# Mutating a minibinder against an ASCH domain-containing protein

The surface that the binder covered on its target, an ASCH domain-containing protein, combined a nonpolar patch of proline, tryptophan and leucine with strands and loops bearing charged side chains. The 86-residue minibinder met it with its second and third helices and the loop between them. All structures and binding outcomes described here were computed, not measured.

Target sequence: MIYKAISLKQPWANLVASGKKAIETRKWKTNYRGDLVICSSKKPDIHPAGYALCIAELYHIEPMKKNHERHACIKVYPGAYSWFLKNIRPISPIIPVKGQLGIFDLKL

Starting binder sequence: GMTSEEIRKEARRRLRELMRNGEMTNDGLAELTMEFFAIMGITPDDEYPEGTDLDLYSFLARLFIAAMAGDEEKISELISAFLAQQ

This is the structural model for those sequences.
């Protein structure tokens, strides 16, 4: 199976997987909508760094607003877009991955 | 802008203040870490600003995770080790 994927630093990767972060943030946007495998970055080396953790559905992107901060688990910053996520599905057991920048193809 | 050393000193000061006041709540620690992520320019995207203090970031990330889990033993361990540094 080939999936679209993105990498997040900790703690934010764990927060998406637990459902506490329903909004991701980036300084760039995409026309892609659909499932994204959420991977944890290898740095910092905080377990489970370097793993595919869950699948989330990206369904909407808009410029980040102050009232997004609670679900994004981060304060608004210049140029930020909010990426709205739903339908979080854990990957169990988690799978070791080599992450890439941007949206990348991942074979699971 | 603050240097890495100034940011570390301020983080130590804020943590000691929370300890003295009995205000080391999960929400208080989470808010403090988010403030310092903003000061440091750290975002969820897998890239780092030039000169990022990766050790301070690692401490803040671990503290946030422990606070959100309510892991009081891990919180105490992390803070004690951090405050023991110069």
């Amino acid at each position: 199976m080939i999936y679209k994927a993105i990498s997040l630093k900790q703690p934010w990767a764990n927060l998406v997987a637990s459902g506490k972060k329903a909004i991701e943030t980036r300084k760039w946007k995409t026309n892609y909508r659909g499932d994204l495998v959420i991977c944890s970055s290898k740095k910092p080396d905080i377990h489970p760094a370097g793993y595919a953790l869950c699948i989330a559905e990206l369904y909407h992107i808009e410029p980040m607003k102050k009232n997004h901060e609670r679900h994004a688990c981060i304060k608004v910053y210049p140029g930020a877009y909010s990426w709205f996520l739903k339908n979080i599905r854990p990957i169990s057991p988690i799978i070791p991955v080599k992450g890439q920048l941007g949206i990348f193809d991942l074979k699971l | 802008g603050m240097t890495s050393e100034e940011i570390r000193k301020e983080a130590r000061r804020r943590l000691r203040e929370l300890m003295r006041n009995g205000e080391m709540t999960n929400d208080g620690l989470a808010e403090l870490t988010m403030e310092f992520f903003a000061i440091m320019g750290i975002t969820p995207d897998d890239e780092y600003p030039e000169g990022t203090d990766l050790d301070l970031y690692s401490f803040l990330a671990r503290l946030f995770i422990a606070a959100m889990a309510g892991d009081e033993e891990k919180i105490s361990e992390l803070i004690s080790a951090f405050l023991a540094q110069q």

A script chose the mutations and applied each set to the best design so far.

## Design 1: phenylalanine 37 to tryptophan, isoleucine 42 to valine, tyrosine 48 to alanine

Binder Phe37 lay against target Pro11 and Trp12, Ile42 against Trp12, and Tyr48 against Lys9 and Lys43. In silico, the mutant roughly matched the starting design, which was retained. Trp37 additionally reached target Ile74 and Val42 still met Trp12, while Ala48 lost a hydrogen bond to the Lys43 backbone. Gains and losses may have cancelled.

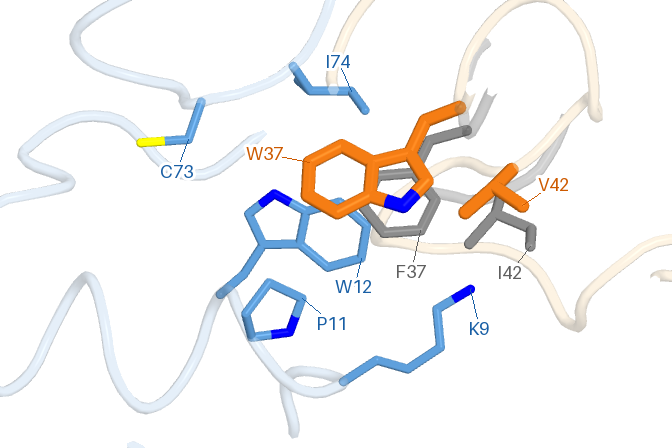
Phenylalanine 37 to tryptophan and isoleucine 42 to valine, with old side chains gray, new ones orange and target residues, including Trp12 and Ile74, blue. Dashes in these pictures mark polar contacts in a single prediction; the text counts only contacts that most of the models share.

## Design 2: threonine 43 to leucine, aspartate 46 to methionine

Binder Thr43 touched target Ile74 and Tyr77, and Asp46 hydrogen-bonded to target Ser41. Predicted binding hardly moved, and neither mutation was kept. Leu43 lost Ile74 but preserved its backbone bond to target Lys9. Met46 exchanged its hydrogen bond for packing that extended to target Gly99 and Gln100, apparently an even trade.

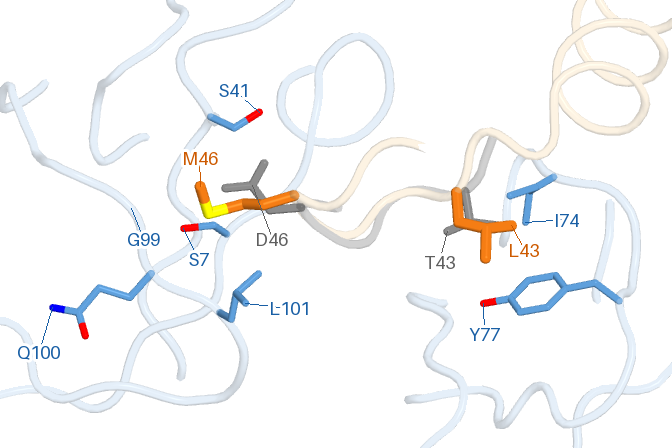
Aspartate 46 to methionine and threonine 43 to leucine, with target Ser41, Tyr77 and Gln100.

## Design 3: glutamate 31 to glutamine, proline 44 to valine, phenylalanine 64 to glycine

Binder Glu31 formed a salt bridge with target Lys75, binder Pro44 bonded backbone to backbone with target Lys9, and Phe64 covered target Pro11 and Leu15. This design underperformed the start in silico. All of those interactions disappeared, glycine having no side chain to cover the nonpolar patch. Any of the losses could have been responsible.

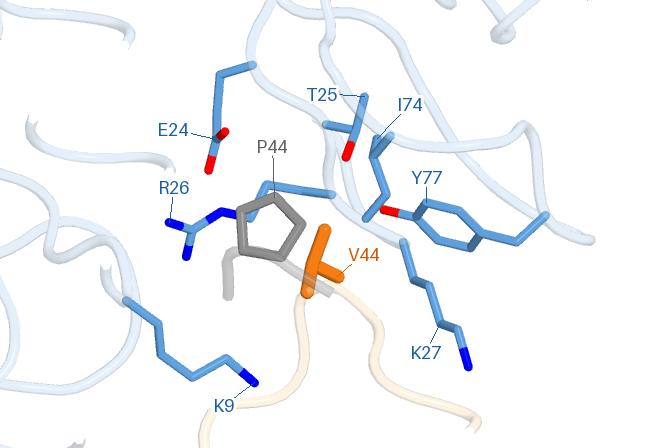
Proline 44 to valine, with target Lys9, Thr25 and Arg26.

## Design 4: isoleucine 42 to tyrosine, tyrosine 57 to phenylalanine, isoleucine 65 to phenylalanine

Binder Ile42 and Ile65 rested on target Trp12 and Pro11 respectively, and Tyr57 hydrogen-bonded to the backbone of target Gln10. The combination underperformed in silico. Lacking a hydroxyl, Phe57 lost that bond, while Tyr42 added target Lys9 and Phe65 shifted to target Asn14 and Leu15. The missing bond or the added bulk may have hurt.

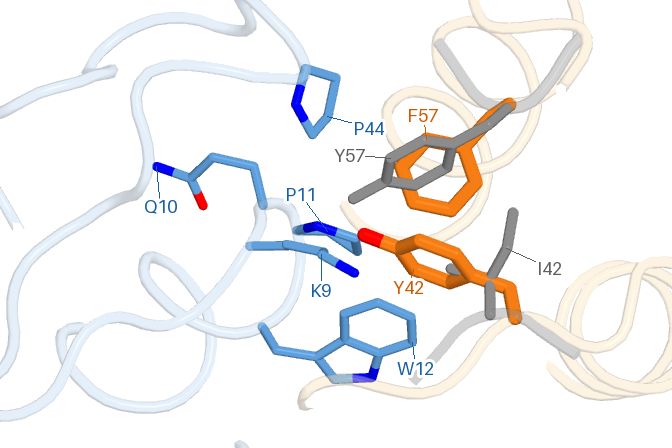
Tyrosine 57 to phenylalanine and isoleucine 42 to tyrosine, with target Lys9, Gln10 and Trp12.

## Design 5: glutamate 35 to leucine, threonine 43 to phenylalanine, serine 58 to leucine

Binder Glu35 only grazed target Lys75, as Ser58 did target Pro44 and Ile46, while Thr43 met target Ile74 and Tyr77. The computed result was level with the start, which stayed in place. Phe43 preserved the threonine's contacts. Leu58 gained target Ile46 as binder Arg62 lost it, suggesting little net benefit.

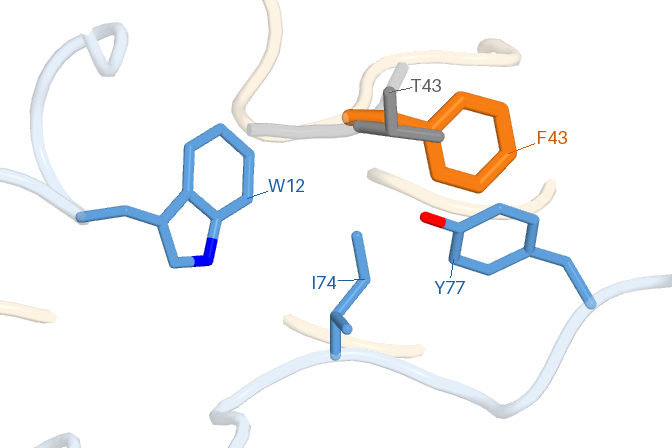
Threonine 43 to phenylalanine, with target Trp12, Ile74 and Tyr77.

## Design 6: phenylalanine 37 to glutamine, aspartate 45 to serine, phenylalanine 64 to glycine

Both binder phenylalanines touched target Pro11, while binder Asp45 formed a salt bridge with target Arg26 and a hydrogen bond with Trp28. In silico, the mutant underperformed. Ser45 made neither polar interaction, Gln37 retained only target Trp12, and Gly64 had no lasting contact. Charge pairing and nonpolar cover were lost together, so their costs could not be separated.

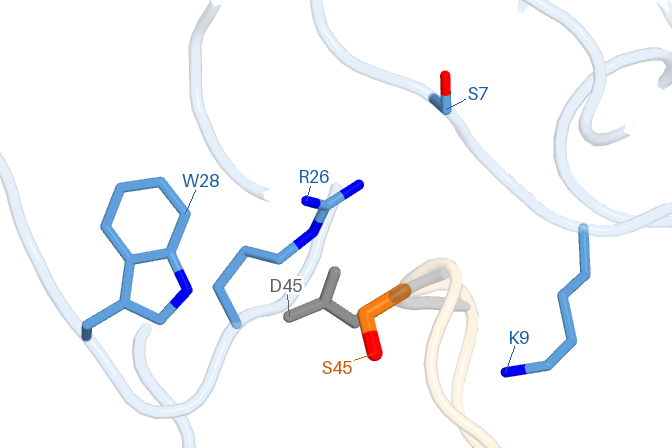
Aspartate 45 to serine, with target Lys9, Arg26 and Trp28.

## Design 7: methionine 34 to isoleucine, aspartate 45 to arginine, tyrosine 57 to tryptophan

Binder Met34 touched target Cys73, binder Asp45 paired with target Arg26, and Tyr57 lay against target Lys9 and Pro44. The design underperformed the start in silico. Ile34 broadened its packing and Trp57 kept the hydrogen bond to target Gln10, but Arg45 brought positive charge close to target Lys9 and Arg26. Repulsion in place of a salt bridge was the likeliest cause, though it was not tested alone.

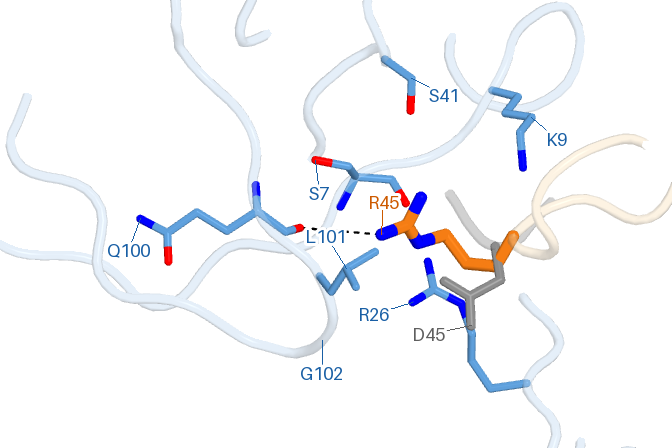
Aspartate 45 to arginine, with target Lys9 and Arg26.

## Design 8: alanine 38 to glutamate, isoleucine 42 to lysine, alanine 61 to methionine

Binder Ala38 sat against target Lys75 and Ile42 against Trp12, while Ala61 skimmed target Gln10, Pro11 and Ile46. This design underperformed by a wide margin in silico. The binder could not be placed reliably, leaving no contacts to interpret. Burying new charges where nonpolar side chains had fitted was one possible cause.

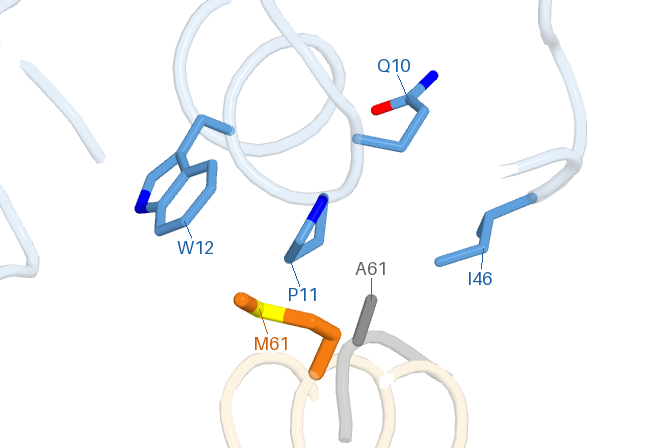
Alanine 61 to methionine, with target Gln10, Pro11 and Ile46.

## Design 9: glutamate 35 to aspartate, isoleucine 65 to leucine

Glu35, on the binder's second helix, brushed target Lys75, and Ile65, on the third, touched target Pro11. The pair outperformed the start in silico and was carried forward. Asp35 formed a salt bridge with Lys75, and Leu65 spanned target Pro11 and Leu15. Both mutations conserved chemical character, so a better geometric fit at either site probably explained the gain.

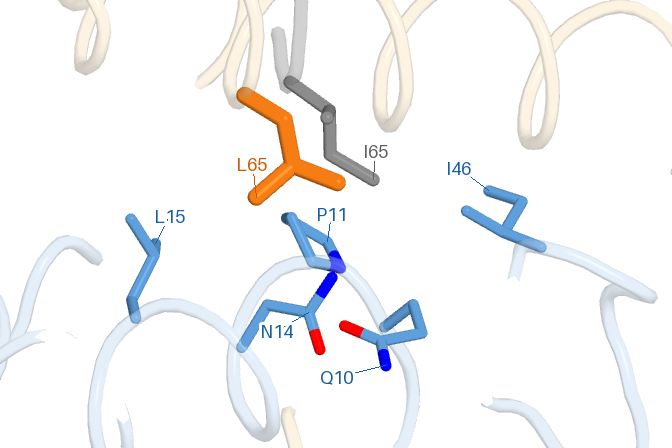
Isoleucine 65 to leucine, with target Pro11 and Leu15.

## Design 10: aspartate 35 to threonine, isoleucine 42 to valine, tyrosine 57 to arginine

Binder Asp35 paired with target Lys75, Ile42 touched target Trp12, and Tyr57 bonded to target Gln10. Against design 9, the mutant underperformed in silico. Val42 held its contact, but Thr35 lost the salt bridge, and Arg57 lost both the hydrogen bond and the packing against target Lys9. Those losses offered a plausible explanation.

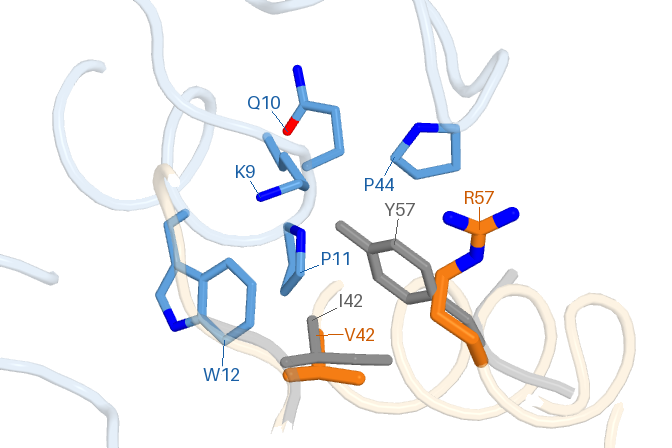
Tyrosine 57 to arginine and isoleucine 42 to valine, with target Lys9, Gln10 and Trp12.

## Design 11: threonine 43 to glycine, phenylalanine 64 to methionine

Binder Thr43 contacted target Ile74 and Tyr77, and Phe64 covered target Pro11, Leu15 and Cys73. Predicted binding was on a par with design 9, which remained the best design so far. Gly43 kept only its backbone bond to target Lys9, and Met64 still covered Pro11 and Leu15. A backbone seemed sufficient at the first position, and a sizeable nonpolar group at the second.

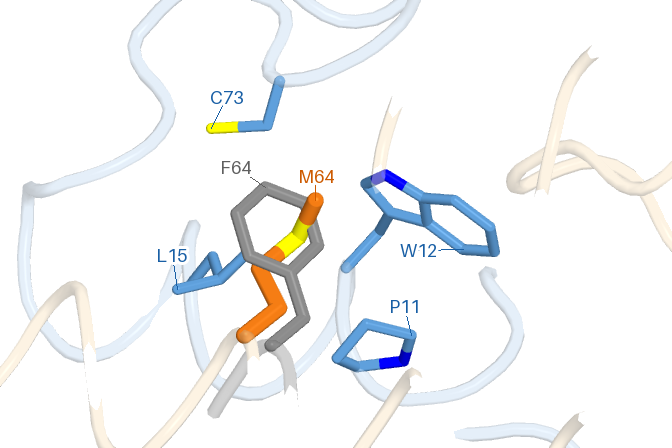
Phenylalanine 64 to methionine, with target Pro11, Leu15 and Cys73.

## Design 12: aspartate 46 to glutamate, arginine 62 to lysine

Binder Asp46 hydrogen-bonded to target Ser41, while Arg62 bonded to the backbone of target Asp45 and touched Ile46. The mutations made no appreciable difference in silico and were dropped. Glu46 retained its bond and added target Ser7 and Leu101, whereas Lys62 kept only the packing. Both sites appeared to tolerate a replacement of the same charge.

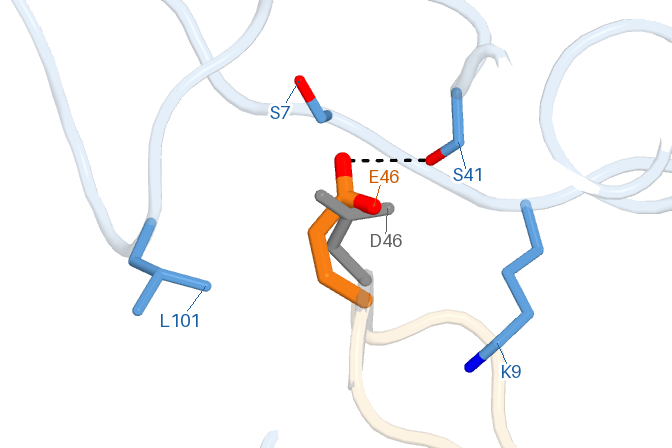
Aspartate 46 to glutamate, with target Ser7, Ser41 and Leu101.

## Design 13: aspartate 27 to lysine, arginine 62 to leucine

Binder Asp27 made marginal contact with target Arg70, and Arg62 engaged target Asp45 and Ile46. In silico, this design ran about even with design 9 and did not replace it. Lys27 found no stable partner, Leu62 kept Ile46, and binder Glu31 lost its salt bridge to target Lys75. The lost polar contacts probably contributed little.

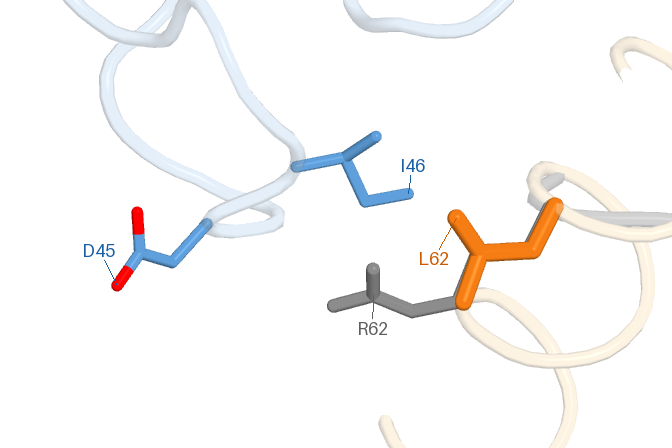
Arginine 62 to leucine, with target Asp45 and Ile46.

## Design 14: methionine 24 to alanine, proline 44 to serine, serine 58 to threonine

Binder Met24 had no persistent contact, and Ser58 lightly touched target Pro44 and Ile46. The binder's own Pro44 bonded to the target Lys9 backbone and lay against Trp12, Glu24 and Ile74. The mutant outperformed design 9 in silico, becoming the best design so far. Ser44 preserved the backbone bond and added a hydrogen bond to Glu24, while Thr58 settled against target Pro44 and Ile46. Giving a carboxylate a donor, which proline cannot supply, may have helped, as may threonine's extra methyl group.

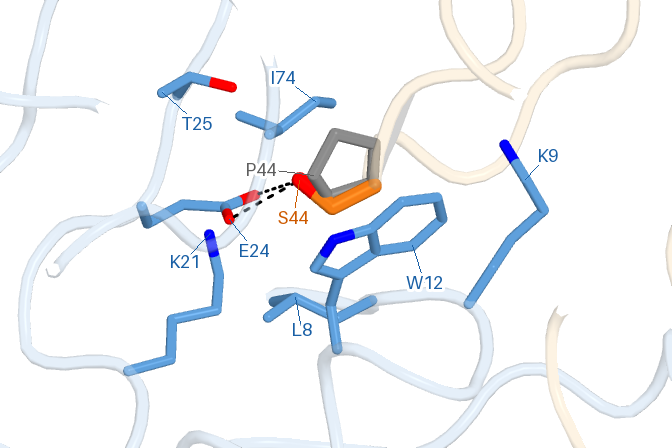
Proline 44 to serine, with target Lys9, Trp12 and Glu24.

## Design 15: aspartate 46 to glycine, glutamate 47 to lysine

Binder Asp46 contacted target Ser7 and Ser41, while Glu47 touched target Leu101 and bonded through its backbone to Lys9. The prediction was essentially unchanged, so design 14 stood. Gly46 now made a backbone bond to Lys9, which Lys47 scarcely reached, and binder Asp45 regained a bond to target Trp28. The loop seemed to compensate by rearranging.

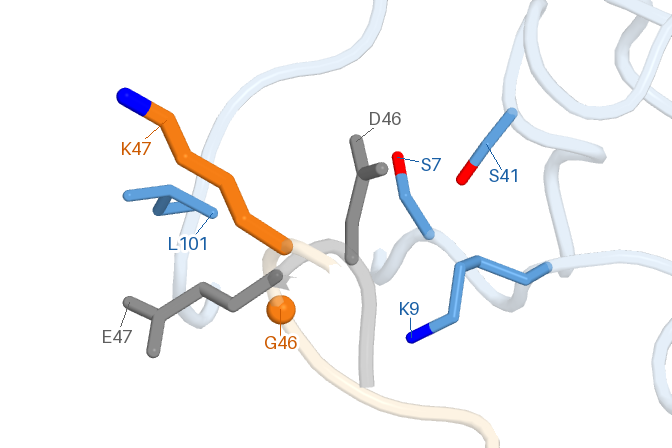
Aspartate 46 to glycine and glutamate 47 to lysine, with target Lys9, Ser41 and Leu101.

## Design 16: methionine 34 to lysine, glutamate 47 to phenylalanine, alanine 61 to methionine

Binder Met34 lay along target Cys73, Ile74 and Lys75, Glu47 met target Lys9 and Leu101, and Ala61 touched target Pro11. The design performed much like design 14 in silico and was not kept. Lys34 retained only Lys75 and Phe47 only its backbone bond, but Met61 spread across target Gln10, Pro11 and Pro44, perhaps offsetting those losses. Met61 alone therefore seemed unlikely to explain design 8.

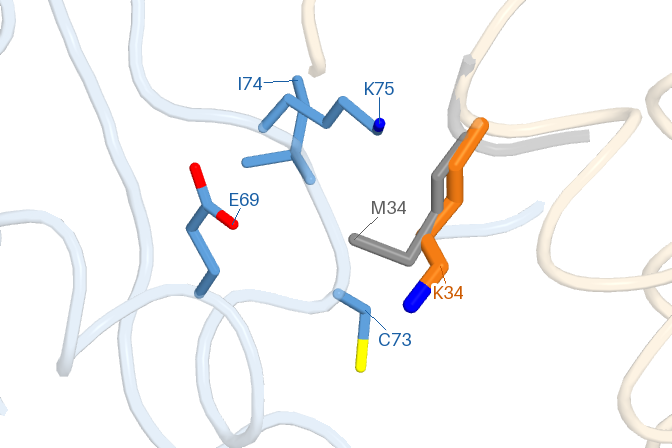
Methionine 34 to lysine, with target Cys73, Ile74 and Lys75.

## The final design and the target's preferences

Design 14 was the best overall and far outperformed the start in silico. It carried methionine 24 to alanine, glutamate 35 to aspartate, proline 44 to serine, serine 58 to threonine and isoleucine 65 to leucine.

Final binder sequence: GMTSEEIRKEARRRLRELMRNGEATNDGLAELTMDFFAIMGITSDDEYPEGTDLDLYTFLARLFLAAMAGDEEKISELISAFLAQQ

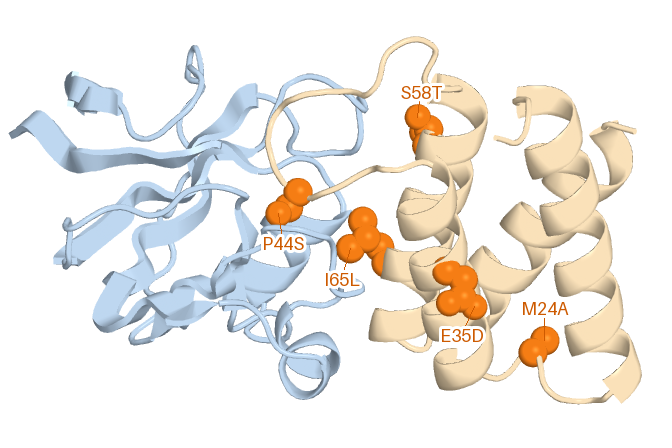
The final complex, with the target pale blue, the binder pale orange and side chains that differ from the start as orange spheres.

The predictions favored a binder loop whose backbone hydrogen-bonded to target Lys9, with a small donor at position 44 for target Glu24 and an acid at 45 for target Arg26. Around it, they favored nonpolar side chains at binder positions 37, 42, 64 and 65 over target Pro11, Trp12 and Leu15. Aspartate at binder position 35 suited target Lys75, tyrosine at 57 supplied a donor to the target Gln10 backbone, and threonine at 58 fitted against target Pro44 and Ile46. Binder positions 43, 46, 47 and 62 accepted varied side chains.

Because mutations always came in groups, each preference remained an inference. On that basis, the predictions argued against positive charge at binder position 45, glycine at 64, loss of the hydrogen bond from 57, and charges introduced together at 38 and 42.